The target was adipose-secreted signaling protein from Mollusca, or possibly one domain of it.

Target sequence: MAECQDRALNHAHKTVHKKHDSEGHVHFSAEQLVEHDLEIIVKQGGEDKLDVHLGFLQFKHLYEVRFCIQDDLGEDLDYDPLQNLHVKIEKVQPTEDGTGHEILVNFNAHKEKLLTEFITLKSREDKSRSITLVLHARVLGKGKGTPALKNGIHCTRVEWDEDSDVSDWQGFQ

Starting minibinder sequence: QSFIDEARNVLFRARELAEEGLAKDPKLRKRVYRAFRRVERKYPSPENRDILRRAQRRIDRYLQ

Co-folded model of the target and the binder:
């Protein structure tokens, strides 16, 4: 957690003072707009497809990502836990209001620039029905700054040279 | 949790070797099979077996 820095927004506070010194009800529209831009956006991307926009991430960082989708696939969803090597599904559960599901994944920002990853969830009730989540990220390369993470996203690890080579992999020997 | 991590590790290594040009090497397919059997023996269950069988079919299609 400490390796991910969310300090990029500090400059917004320096521009806030000019209007009113009173305790009046002055609204800071620019800051409110920035806060609204901090939400993960989920859009209908096609039939049985949702586009999930994660915003800016840092290259070779691992993230925990939490968001909700709206669906009518029933209470229980099944999925292949090995379907995506860069997105690990940790939890899928119905929302409290029953309108869809809360999704928790670990997301590997393994490629610079535009990164798109796919995961598919299937209705347990109706095996012919499914939804594909298309996760979009803009991945900043080394030295390109530290992005402000959207609500529901936090860095869990920075991954450098984590891959085991084949000679160390006991399963092949 | 450990089962999934170890199974993902097999898939990661297989893809790395395939991308290095070993995709059509019959020894790679054999190594993947052995690796999955080892994971299955360490974490035995009908559910885990099904998961590994699907993963095996996916990687077999990738490797040709």
């Amino acid at each position: 957690m400490a390796e991910c820095q969310d300090r990029a927004l500090n400059h917004a506070h320096k521009t806030v003072h000019k209007k009113h010194d009173s305790e009046g009800h002055v609204h800071f529209s620019a800051e409110q707009l920035v806060e609204h831009d901090l939400e993960i956006i989920v859009k209908q991307g096609g039939e049985d497809k949702l586009d999930v926009h994660l915003g800016f991430l840092q290259f070779k960082h691992l993230y925990e990502v939490r968001f909700c989708i709206q669906d009518d696939l029933g209470e229980d969803l099944d999925y292949d836990p090995l379907q995506n090597l860069h997105v690990k599904i940790e939890k899928v559960q119905p929302t409290e209001d029953g309108t869809g599901h809360e999704i928790l994944v670990n997301f590997n920002a393994h490629k610079e620039k535009l990164l798109t990853e796919f995961i598919t969830l299937k209705s347990r009730e109706d095996k012919s029905r499914s939804i594909t989540l298309v996760l979009h990220a803009r991945v900043l390369g080394k030295g390109k700054g530290t992005p402000a993470l959207k609500n529901g996203i936090h860095c869990t690890r920075v991954e450098w040279d984590e891959d085991s080579d084949v000679s160390d992999w006991q399963g092949f020997q | 949790q450990s089962f999934i991590d170890e199974a993902r590790n097999v898939l990661f290594r297989a893809r790395e070797l395939a991308e290095e040009g070993l995709a059509k090497d019959p020894k790679l397919r054999k190594r993947v099979y052995r690796a999955f059997r080892r994971v299955e023996r360490k974490y035995p269950s009908p559910e885990n077996r099904d998961i590994l069988r699907r993963a095996q079919r996916r990687i077999d299609r990738y490797l040709q």

All structures and binding effects described here were predicted from computer models, and none was measured.

In step 1, the combined A14L and A35V change was predicted to hurt binding. Binder A14, in helix 1, had made no stable contact with the target, whereas A35, in helix 2, had rested against target W169 and G171. The variant could not be placed on the target with confidence. Both mutations added bulk and may have crowded the binder's own helices or the interface, but their effects were not separated. The starting design remained the parent sequence.

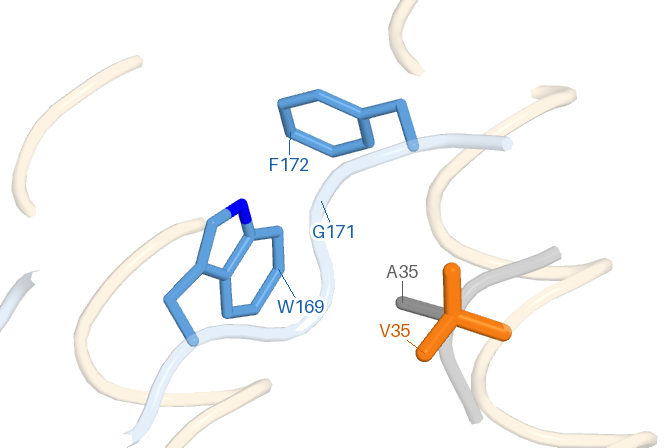
Binder mutation A35V with target W169, G171 and F172; in the close-ups, the old side chain is gray, the new one orange and target residues blue. Dashes in these pictures mark polar contacts in a single prediction; the description keeps to bonds found in a majority of the models.

In step 2, following A18R and A55G, the binder was predicted to bind more strongly. Position 18, in helix 1, made no lasting target contact as either residue, and position 55, in helix 3, only grazed target L82 before and after. Elsewhere, binder R13 gained a salt bridge with target D168 and binder R15 a hydrogen bond to target H86, while binder I4 and V10 lost contact with target L82 and W169, respectively. The benefit may therefore have come from a shift in how the binder sat, although neither mutation could be credited alone. Both were carried forward.

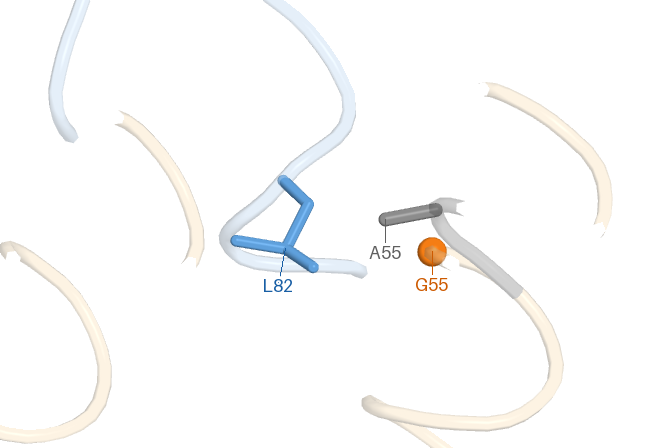
Binder mutation A55G with target L82.

In step 3, predicted recognition of the target was better in the R15K variant. In helix 1, the arginine had lain against target L85 and H86 and formed a hydrogen bond to H86. The lysine kept the positive charge but retained only the L85 contact, so the contacts did not explain the gain. R15K joined the parent sequence.

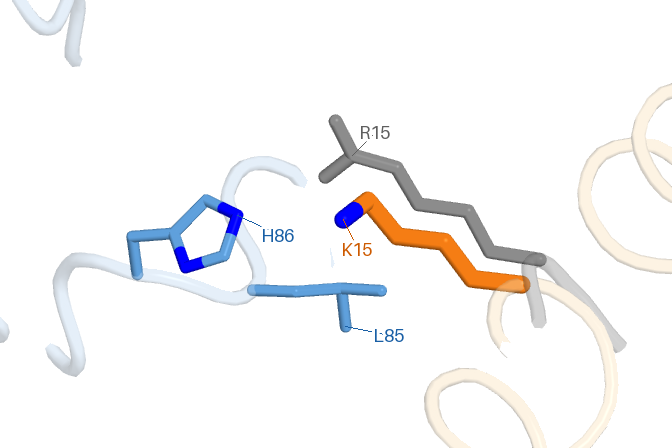
Binder mutation R15K with target L85 and H86.

In step 4, the variant carrying A7L and I51Q was predicted to bind about as well as the parent sequence. In helix 1, L7 met target L82 as the alanine had. In helix 3, I51 had made hydrophobic contact with target P81 and L82, but the polar glutamine only brushed these residues and D80. Binder I4 regained L82, while binder R8 lost its packing and backbone hydrogen bond with target L85, and binder R58 lost its salt bridge with target D80. Gains and losses may have offset each other. Neither mutation was kept.

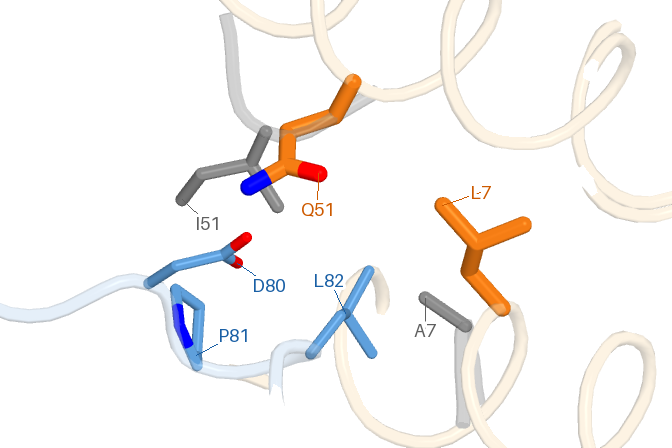
Binder mutations I51Q and A7L with target D80, P81 and L82.

In step 5, A7K was predicted to hurt binding severely. Binder A7 had sat against target L82, and with lysine in its place no reliable complex was obtained. A charged amino group is costly to bury, which probably made it a poor neighbor for this leucine. The parent sequence retained A7.

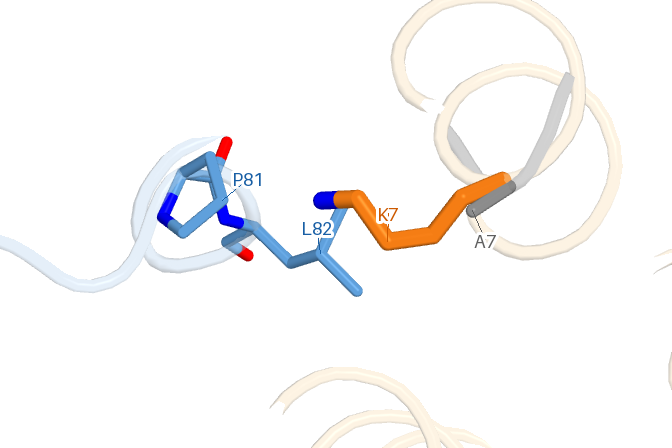
Binder mutation A7K, with the variant laid onto the earlier design's pose, beside target P81 and L82.

In step 6, following A7F, the binder was expected to bind more weakly. The phenylalanine still contacted target L82, but binder I51 lost target P81, and binder R58 lost both its salt bridge with target D80 and its contact with L82. Hydrophobicity alone was apparently insufficient at position 7, where the large ring may have pushed helix 3 away from the target loop. The mutation was discarded.

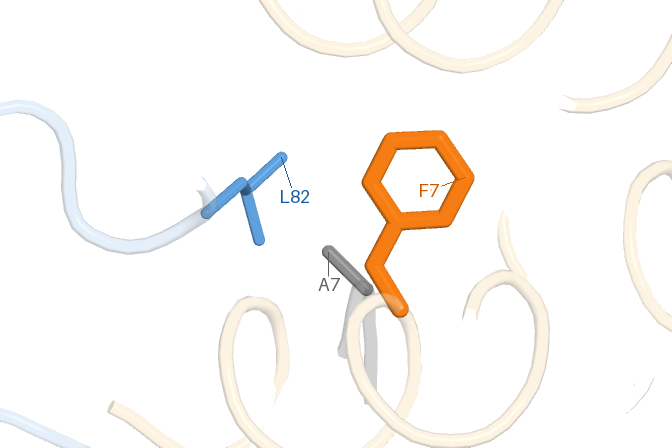
Binder mutation A7F with target L82.

In step 7, predicted recognition of the target was essentially intact in the R38K variant. In helix 2, R38 had packed against and hydrogen-bonded to Q173, the last residue of the target chain, whereas the lysine made only marginal contact with it. This suggested that the hydrogen bond contributed little, as is common at an exposed chain end. The parent sequence was unchanged.

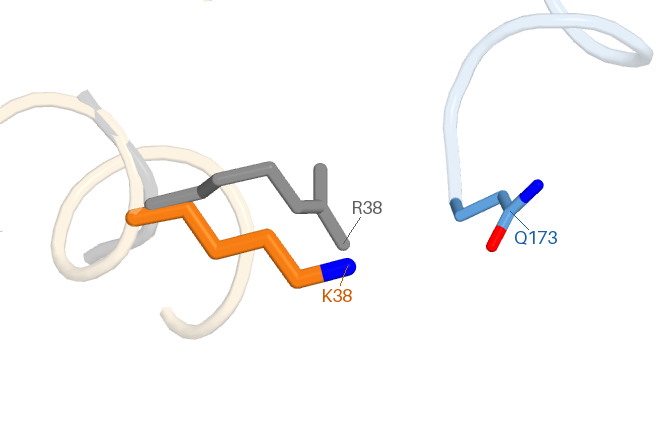
Binder mutation R38K with target Q173.

In step 8, the variant carrying R8K and R54Y was predicted to bind far more weakly than the parent sequence. In helix 1, R8 had contacted target L82, L85 and K88 and donated hydrogen bonds to the backbone of N84 and L85. In helix 3, R54 had been only just within reach of target D80. No dependable binding arrangement emerged for the variant. Lysine lacks the broad guanidinium group that lets arginine bridge several backbone carbonyls, which made R8K a plausible cause, but the tyrosine could also have been responsible. Both mutations were dropped.

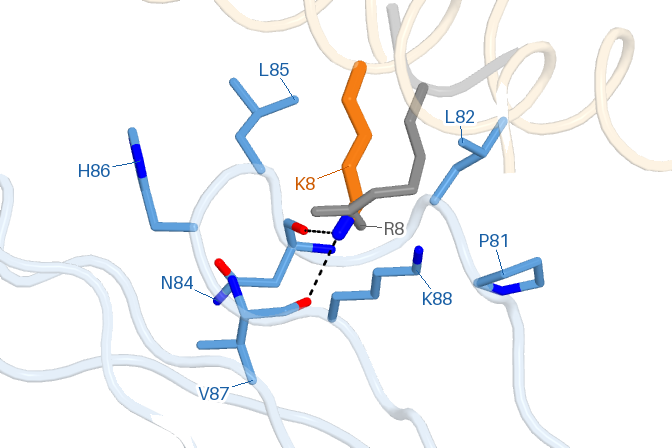
Binder mutation R8K with target P81, L82 and N84 through K88.

In step 9, the R61E change was approximately neutral for predicted binding. Neither side chain at this helix 3 position engaged the target consistently, which probably explained why a charge reversal was tolerated. The parent sequence kept R61.

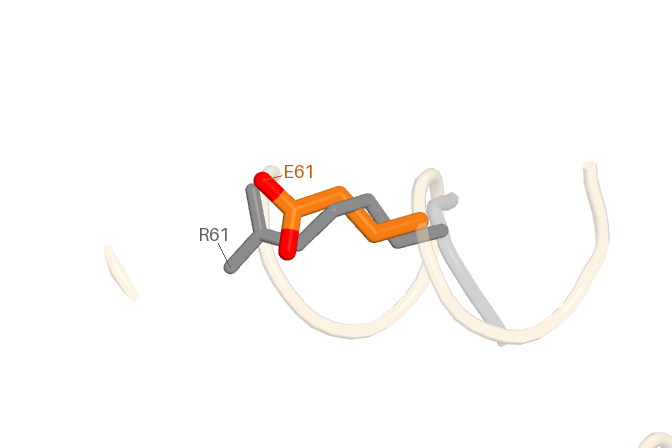
Binder mutation R61E, with no target residue close enough to be drawn.

In step 10, following Y62N, the binder was predicted to bind much more weakly. Y62, near the end of helix 3, had leaned against target L85, and the position of the asparagine variant on the target was uncertain. The short, polar side chain presumably could not replace the ring as a cover for the leucine, and it may also have supported the helix less well. The tyrosine was retained.

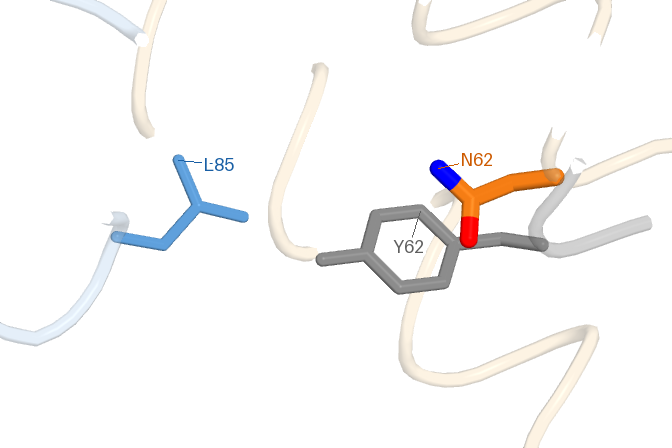
Binder mutation Y62N with target L85.

In step 11, modelled recognition of the target was largely preserved in the R38N variant. The arginine's packing and hydrogen bond with target Q173 disappeared, and the asparagine formed no persistent contact in their place. Together with R38K, this implied that neither the Q173 interaction nor a positive charge at position 38 was needed. The mutation was not adopted.

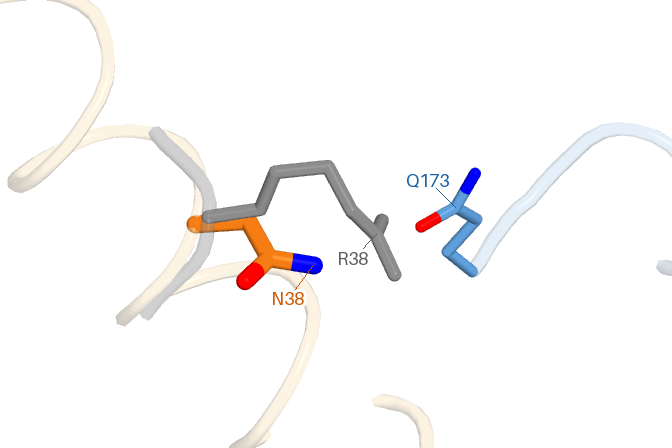
Binder mutation R38N with target Q173.

In step 12, the variant carrying R13K and R58L was predicted to bind more weakly than the parent sequence. In helix 1, K13 reproduced the arginine's salt bridge with target D168 and its packing against D168, W169 and F172. In helix 3, R58 had formed a salt bridge with target D80 and contacted L82 and Q83, but the leucine merely skimmed L82. Binder R54 took over the pairing with D80. The lost contacts pointed to R58L as the likelier cause, although it was not tested alone. Neither mutation was carried forward.

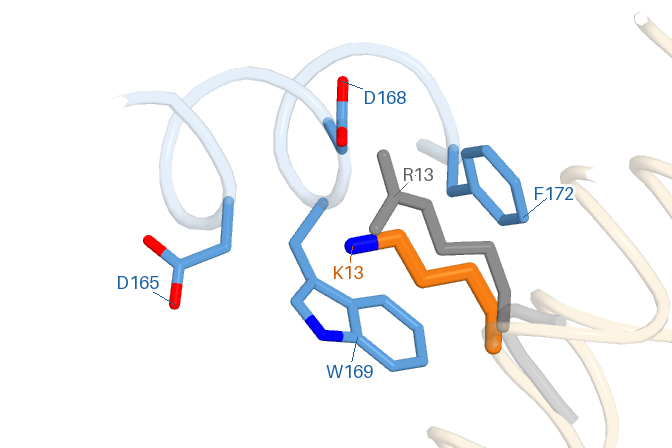
Binder mutation R13K with target D165, D168, W169 and F172.

In step 13, the A7V change was predicted to help binding. Valine maintained the alanine's contact with target L82, and binder R54 gained a salt bridge with target D80. At the same time, binder R8 lost its hydrogen bond to the target L85 backbone, binder I51 lost L82, and binder R58 lost Q83. The series at position 7 suggested room for a modest increase in nonpolar bulk: valine was favored, leucine was tolerated alongside I51Q, and neither an aromatic ring nor a charge was suitable. A7V entered the parent sequence.

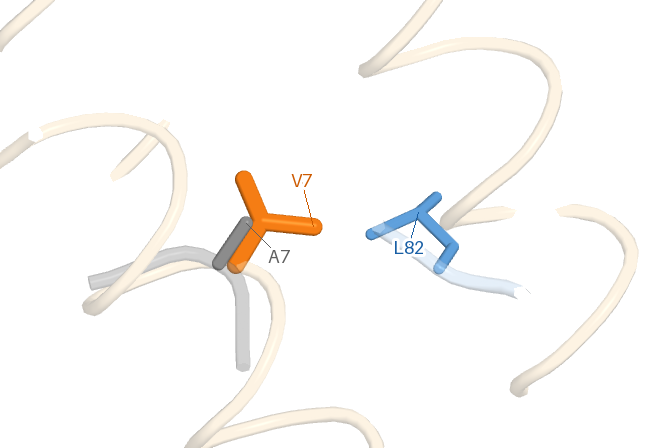
Binder mutation A7V with target L82.

In step 14, following D60E, the binder was expected to bind about as strongly as before. The mutation lengthened an acidic side chain in helix 3 that had no regular target partner in either form. Binder R38 gained a hydrogen bond to the backbone of target Q173 without evident benefit, consistent with the earlier results at position 38. The parent sequence kept D60.

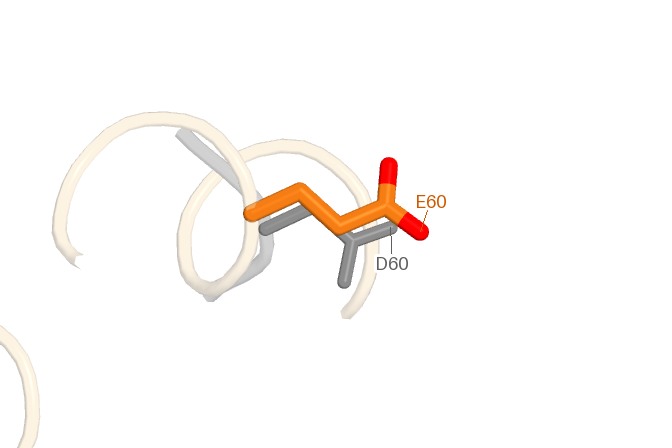
Binder mutation D60E, with no target residue close enough to be drawn.

In step 15, predicted recognition of the target was far poorer in the R8E variant. In the parent sequence, binder R8 had hydrogen-bonded to the backbone of target P81 and N84 and lain alongside K88. The glutamate variant yielded no trustworthy model of the complex. Although glutamate might have paired with target K88, it could not donate hydrogen bonds to backbone carbonyls, so this role probably mattered more than complementing the nearby charge. This single mutation supported the importance of R8 suggested in step 8, and the arginine was retained.

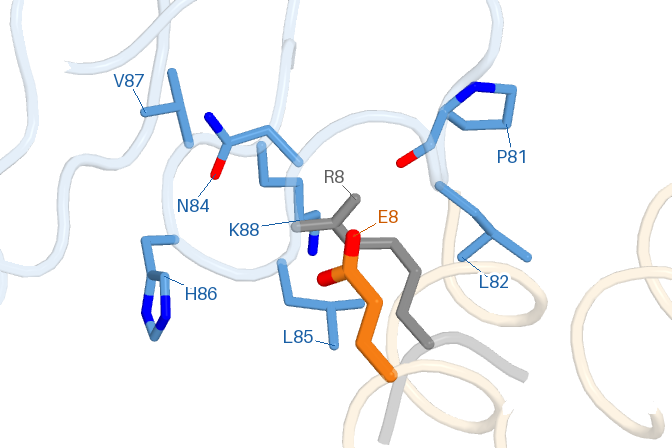
Binder mutation R8E with target P81, L82 and N84 through K88.

In step 16, the F12L variant was predicted to bind more tightly than the parent sequence. In helix 1, the phenylalanine had rested on target H86, whereas the leucine touched L85 and H86 only lightly. Binder I51 recovered its contact with target L82. The smaller side chain may have let the binder settle more favorably against the loop, although the local contacts alone did not account for the improvement. F12L was kept.

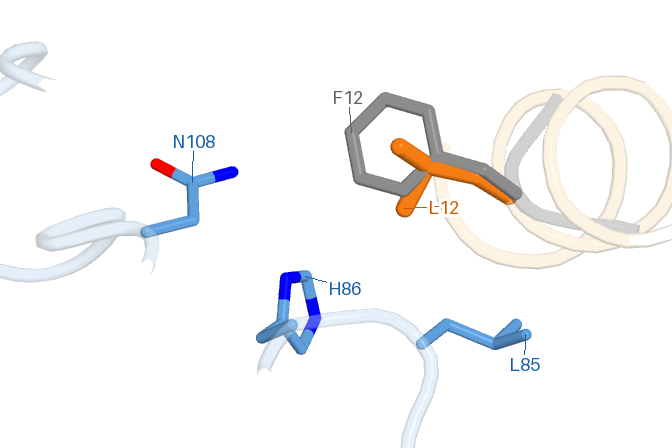
Binder mutation F12L with target L85, H86 and N108.

The best design overall carried A7V, F12L, R15K, A18R and A55G. It had a confidently modelled interface and was predicted to bind far better than the starting design.

Final minibinder sequence: QSFIDEVRNVLLRAKELREEGLAKDPKLRKRVYRAFRRVERKYPSPENRDILRRGQRRIDRYLQ

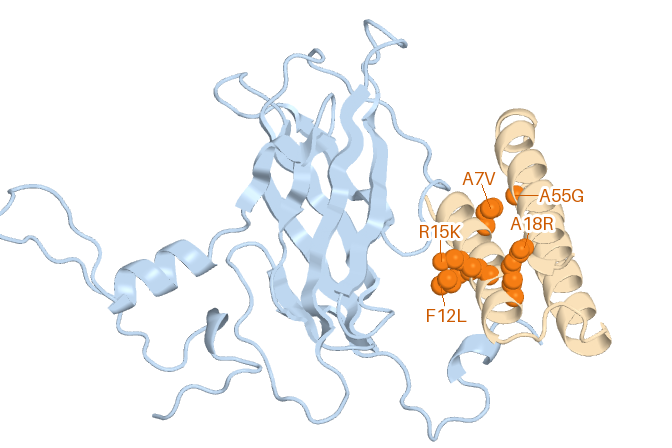
The whole final complex, with the target in pale blue, the binder in pale orange and side chains that differ from the start as orange spheres.

Overall, the predictions favored a binder that covered L82 and L85 in the target's D80–H86 loop with nonpolar surface and added polar contacts around them. In the final model, binder V7, L11 and I51 met target L82, while binder L11, K15 and Y62 met L85. Position 7 was best served by a compact hydrophobic residue, position 8 by an arginine donating hydrogen bonds to the loop backbone, and position 62 by tyrosine rather than asparagine. Leucine was preferred to phenylalanine at position 12, and lysine to arginine at position 15, where K15 hydrogen-bonded to target H86 in the final model. Binder D5 paired with target K88, R54 with target D80, and R58 reached the L82 backbone.

A second patch lay near the target's C terminus, where binder V10, L17, V32 and A35 covered target W169 and F172, and binder R13 supplied a positive charge for target D168. Binder E16 also lay close to D168, a possible repulsion that was not tested. Binder positions 38, 60 and 61 tolerated the substitutions tried. The predictions argued against lysine or phenylalanine at position 7, glutamate at position 8 and asparagine at position 62, and against the pairs A14L with A35V, R8K with R54Y, and R13K with R58L.